# Interface mutations in a minibinder against GTP cyclohydrolase 1

The target was GTP cyclohydrolase 1 from Janthinobacterium sp.

Target sequence: MKQPIHTDPAKPDDFSTEDWRRLLTHLGENADRQGLRETPQRVEKAWKHWTSGYDQDPAEILKVFEDGAEQYNELIVVRGIPVYSHCEHHLAPFFGTATIGYTPNGKIVGLSKLTRLVDCFAKRLQVQERLTIQIADTLMEHVQPLSVGVVIRCRHMCMESRGIRTPGEETVTSALLGEMRTNLGLRNEFLMLAREKD

Starting binder sequence: GGEFKEDALYFLDNVVQTFILFAILATAAGDRYFSEEDLEYYLGIFEEIIKNFAEQYGEDYTEVFADFKEKMYDIFNEYFNR

All structures and binding effects described here were computed, and none was measured.

## The surface around target Pro82 and Tyr84

Trial 1 made F53T in the starting design, the initial template, and predicted affinity appeared far lower. Phe53, on binder helix 2, had rested against target Pro82, whereas the variant could not be placed with confidence. Threonine was probably too short and polar to replace the ring.

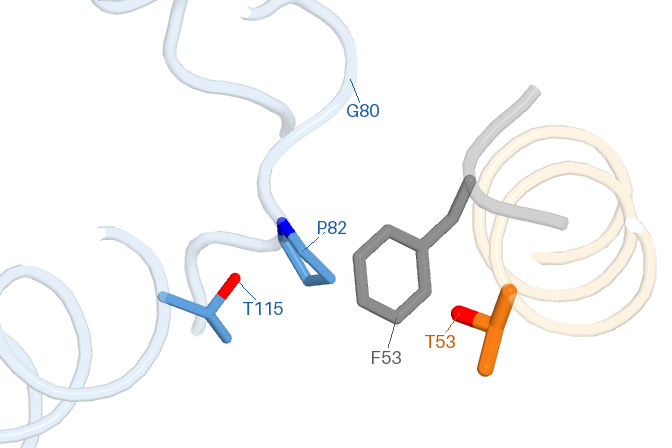
F53T beside target Gly80, Pro82 and Thr115, with the old side chain gray, the new one orange and target residues blue. Dashes in these pictures mark polar contacts in a single prediction; only those that persist from model to model count as bonds in the text.

Trial 2 combined N14P, T18K and Q56N, and the model suggested much lower affinity than before. On binder helix 1, Asn14 had hydrogen-bonded to target His49, Trp50 and Lys123, while Thr18 had touched target Trp50 and hydrogen-bonded to Tyr84. Binder Gln56, on helix 2, had lain against target Arg79. No reliable pose emerged. A long, charged lysine might have fitted poorly among the aromatic rings, but the trial isolated no single mutation.

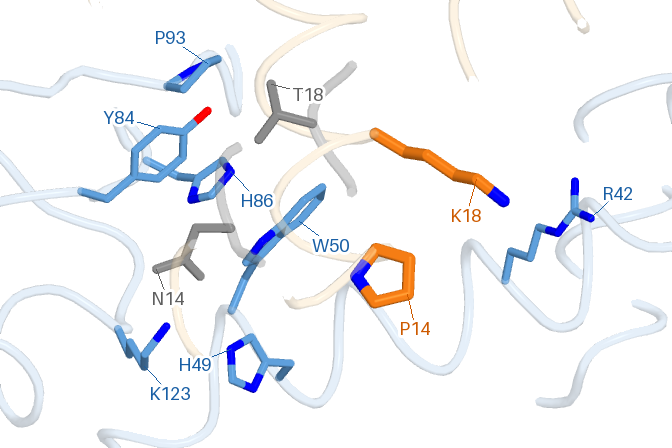
T18K and N14P, laid onto the template's pose, near target His49, Trp50, Tyr84 and Lys123.

For I49H, in trial 3, predicted affinity went sharply down. Ile49 on binder helix 2 had packed against target Pro82, Gly96 and Thr97, and its replacement left the binding mode uncertain. A flat, polar imidazole presumably suited this patch less well than a branched hydrocarbon.

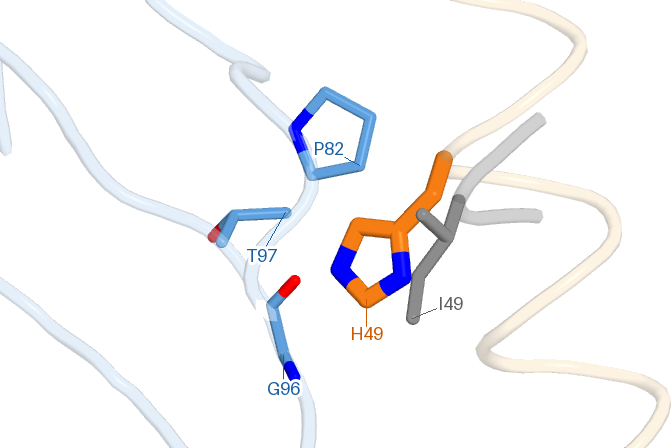
I49H beside target Pro82, Gly96 and Thr97.

Binding after N14L, F53V and Y79L, in trial 4, was predicted to be far weaker. Leucine could not supply the side-chain hydrogen bonds of binder Asn14, and valine lacked the ring that had met target Pro82. Tyr79, on binder helix 3, had only grazed target Arg42. With no dependable pose and the mutations made together, the loss could not be apportioned.

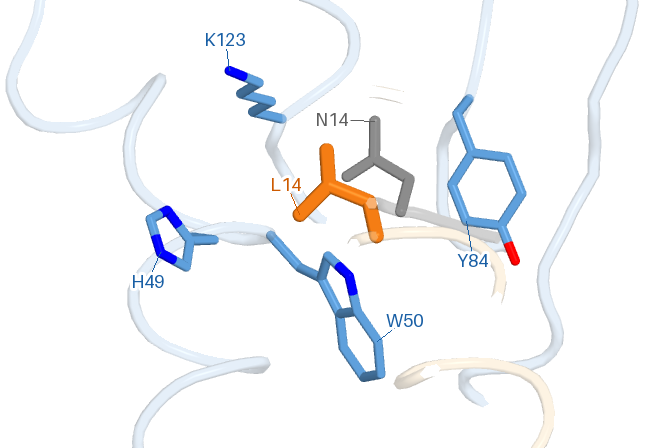
N14L among target His49, Trp50, Tyr84 and Lys123.

Trial 5 paired Y42V with F53H, and the variant's computed affinity seemed lower than the template's. On binder helix 2, Tyr42 had covered target Phe95 and Met157, and Phe53 had met target Pro82. The variant had no well-defined placement. Shortening one side chain and making the other more polar may each have cost hydrophobic contact.

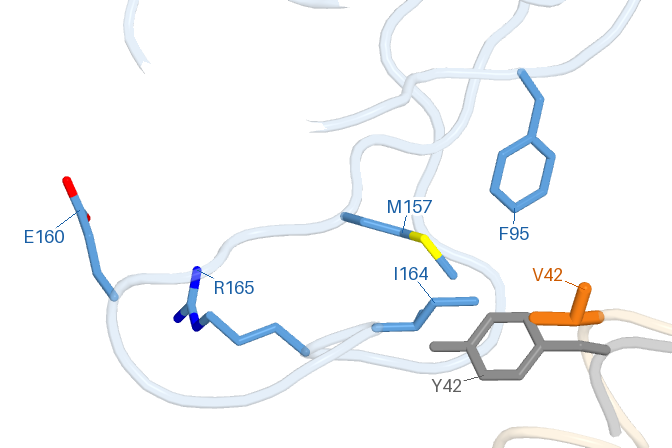
Y42V near target Phe95, Met157 and Glu160.

In trial 6, the model indicated that F46I left affinity lower than before. Phe46 on binder helix 2 had sat against target Tyr84 and Phe95, and the new complex could not be modelled reliably. Since isoleucine is also hydrophobic, the ring's size or shape probably mattered.

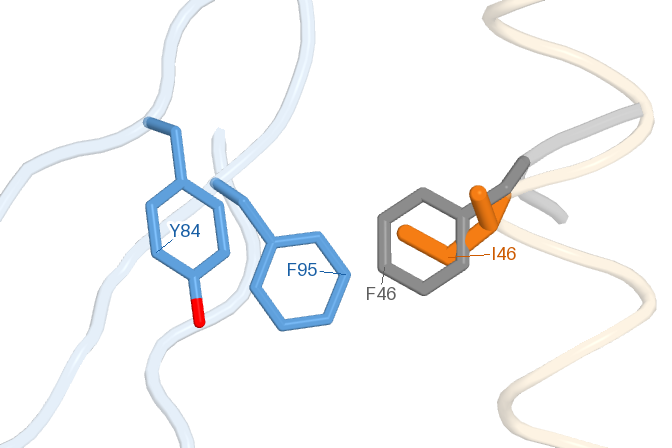
F46I beside target Tyr84 and Phe95.

Trial 7 brought together F11Q and F53T, and predicted affinity dropped steeply. Phe11 on binder helix 1 had lain across target Pro82, Val83 and Tyr84, sharing the proline with binder Phe53. No convincing pose remained with both rings replaced by polar groups. F53T alone had already caused a large predicted loss, so the contribution of F11Q was unclear.

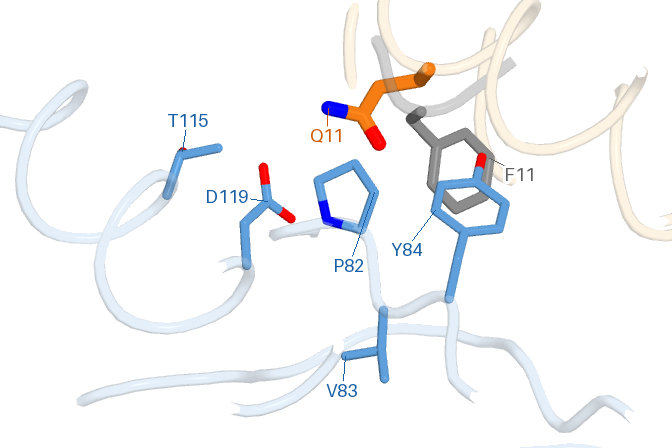
F11Q near target Pro82, Val83 and Tyr84.

## From target Arg42 across to Arg79 and Pro82

Predicted binding after Y79S, in trial 8, was about the same, and the template was kept. Binder Tyr79 had brushed target Arg42, while serine made no lasting contact. That marginal interaction apparently contributed little.

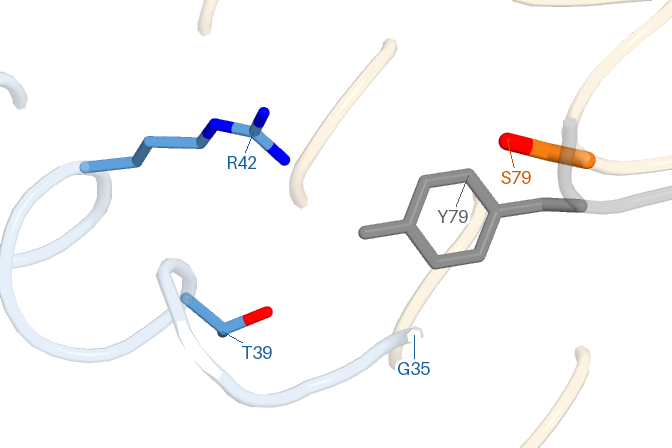
Y79S near target Gly35, Thr39 and Arg42.

Trial 9 tested Q56N alone, and its modelled affinity appeared higher than the template's. Binder Gln56 had leaned on target Arg79, whereas Asn56 hydrogen-bonded to that residue's backbone and packed against target Leu111. The shorter side chain probably positioned its amide better. Elsewhere, binder Glu37 gained a salt bridge to target Arg165 and binder Asp38 met target Ile164, while binder Glu6 and Asp7 lost their salt bridges to target Arg116. This variant became the template.

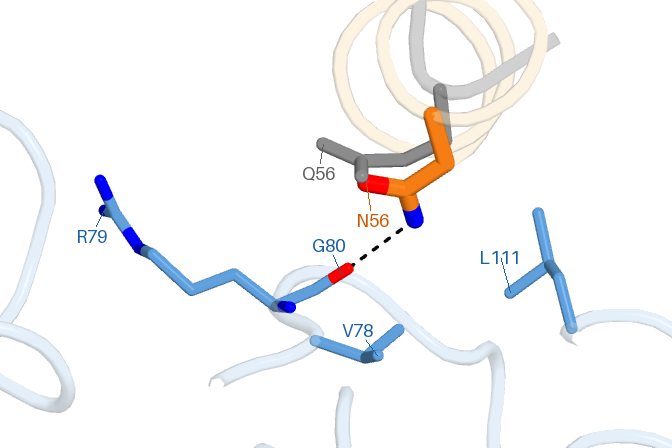
Q56N beside target Val78, Arg79, Gly80 and Leu111.

In trial 10, the model suggested that F11N with F22I lowered affinity. Binder Asn11 still reached target Pro82 but no longer Val83 or Tyr84. Also on helix 1, Ile22 touched target Met157, where Phe22 had made no persistent contact, and the hydrogen bond from binder Asn14 to target Trp50 gave way to a backbone one. The lost aromatic coverage plausibly outweighed the new packing, although the mutations were not separated. Neither was retained.

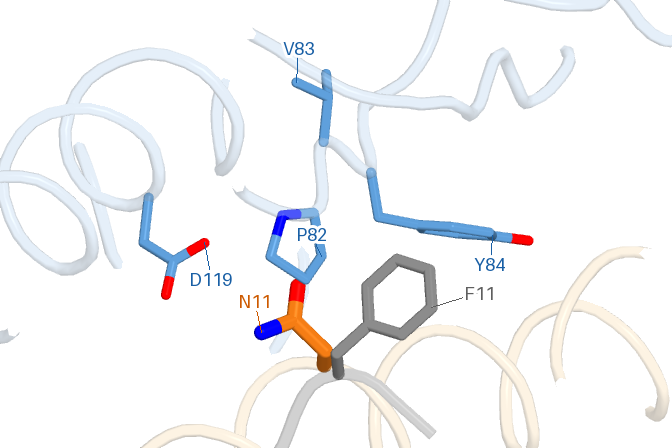
F11N near target Pro82, Val83 and Tyr84.

## Binder helix 1 and the target helices

For Y10F, in trial 11, predicted affinity stayed essentially flat. Binder Tyr10 had contacted target His49, Asp119 and Lys123, and phenylalanine kept only Asp119. The hydroxyl and the lost contacts therefore seemed dispensable. The template was unchanged.

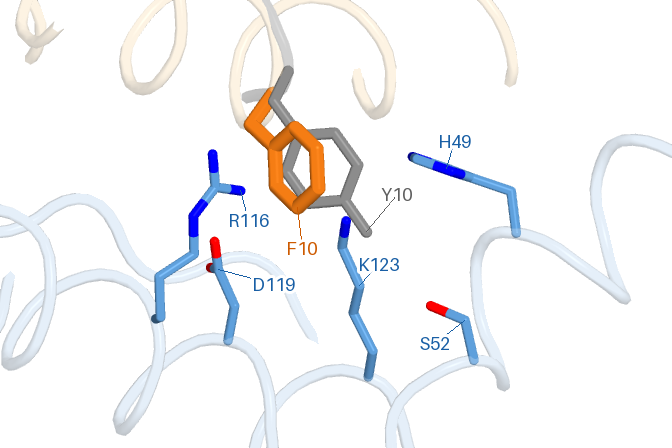
Y10F among target His49, Asp119 and Lys123.

Binding after I20D, in trial 12, was predicted to be stronger. Binder Ile20 had scarcely reached target Arg42, but aspartate lay against it and formed a salt bridge. Binder Gln17 also gained hydrogen bonds to target His49 and Trp50. Pairing the arginine with an opposite charge was the likeliest source of the gain, and I20D was carried forward.

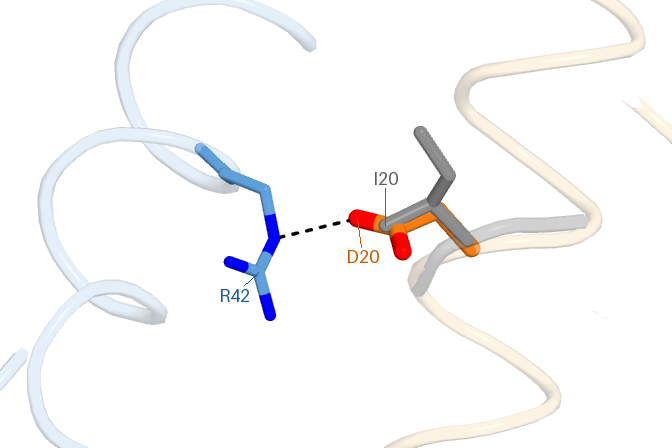
I20D beside target Arg42.

Trial 13 combined N14P with N52D, and computed affinity was seemingly higher than the template's. Binder Pro14 gave up the asparagine's side-chain hydrogen bonds to target His49 and Trp50 and nestled against target His49 and Tyr84. On binder helix 2, Asp52 formed a salt bridge with target Lys197, which Asn52 had merely touched. Binder Tyr10 also shifted its packing toward target Arg116.

Proline often strains a helix, but its compact ring may have suited this aromatic surface. Both mutations entered the template, with neither isolated as the cause. With N14P and Q56N now accommodated, T18K became the main suspect in trial 2, although the surrounding sequences differed.

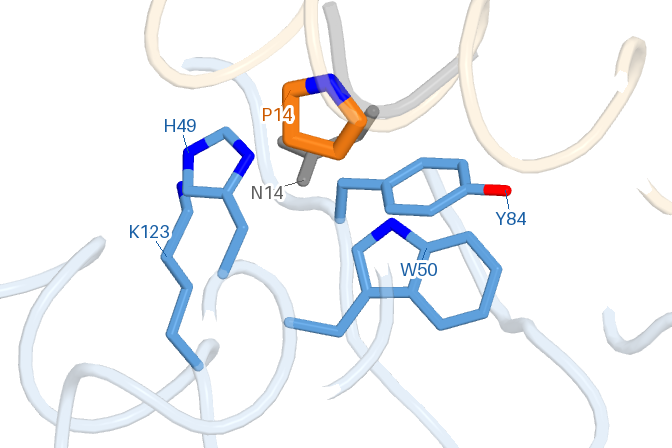
N14P among target His49, Trp50, Tyr84 and Lys123.

In trial 14, the model indicated that T18G left affinity roughly where it was. Binder Thr18 had hydrogen-bonded to target Tyr84, whereas glycine only skimmed that residue and Trp50. Binder Gln17 also lost its hydrogen bond to target Trp50. These bonds apparently offered little net benefit, and the template kept threonine.

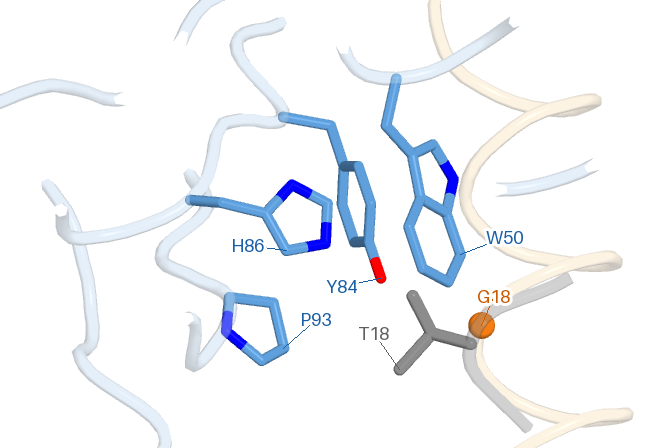
T18G near target Trp50, Tyr84, His86 and Pro93.

Trial 15 introduced Y10S, and predicted affinity remained about level. Binder Tyr10 had packed against target Arg116 and Asp119. Serine instead hydrogen-bonded to target Asp119 and Lys123, while a backbone hydrogen bond to Lys123 persisted. Polar contacts seemed to compensate for the lost packing, and the template stood.

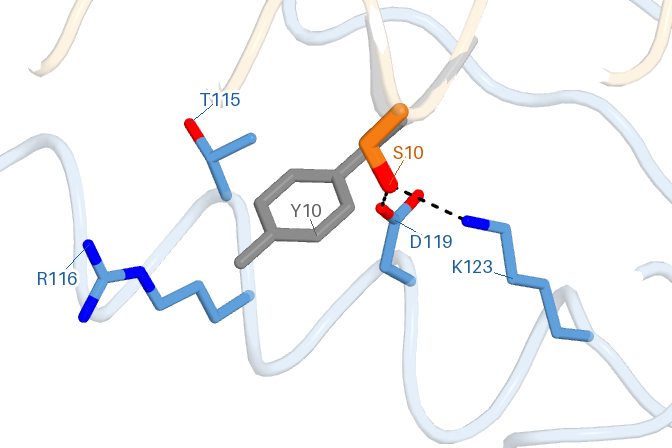
Y10S beside target Arg116, Asp119 and Lys123.

Binding after Y10S, T18G and D52N together, in trial 16, was predicted to be stronger. Binder Ser10 again exchanged the tyrosine's packing for hydrogen bonds to target Asp119 and Lys123, and Gly18 gave up the bond to target Tyr84. Restoring binder Asn52 removed the salt bridge to target Lys197, while binder Tyr42 regained contact with target Phe95. The contacts did not clearly explain the gain. Y10S and T18G had each been neutral and D52N was never tested alone, so the credit belonged to the combination, which was retained.

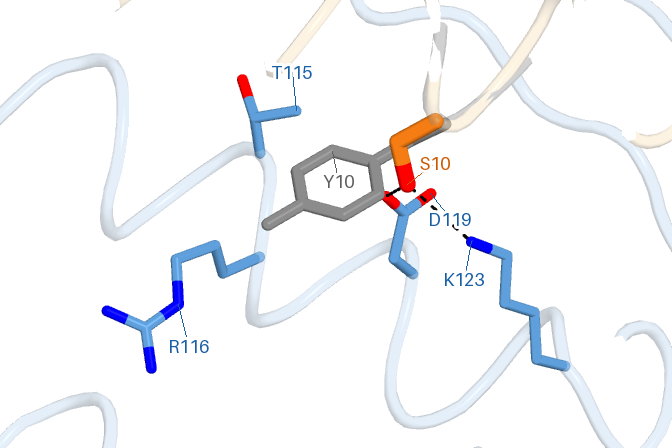
Y10S in the combined variant, near target Thr115, Arg116, Asp119 and Lys123.

## The interface as a whole

The trial 16 variant was the best overall, with a confidently modelled interface and far stronger predicted binding than the starting design. It differed from the start by Y10S, N14P, T18G, I20D and Q56N.

Final binder sequence: GGEFKEDALSFLDPVVQGFDLFAILATAAGDRYFSEEDLEYYLGIFEEIIKNFAENYGEDYTEVFADFKEKMYDIFNEYFNR

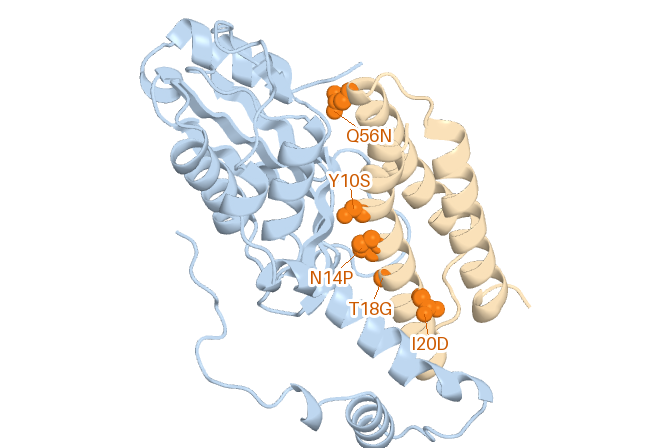
The final complex, with the target pale blue, the binder pale orange and side chains that differ from the start as orange spheres.

The predictions favored a binder with large hydrophobic side chains over target Pro82, Tyr84 and Phe95. Single mutations supported phenylalanine at binder positions 46 and 53 and isoleucine at 49, while the evidence for Phe11 and Tyr42 came only from combinations. Around this core, they favored short polar side chains with specific partners: binder Asp20 for target Arg42, and binder Asn56 for the backbone of target Arg79.

Along binder helix 1, the compact Ser10, Pro14 and Gly18 were favored together, though none was shown to help alone. Neither binder Tyr79 nor a salt bridge from position 52 appeared necessary. The predictions argued against smaller or more polar replacements in the hydrophobic core and, more tentatively, against a long, positively charged side chain at binder position 18.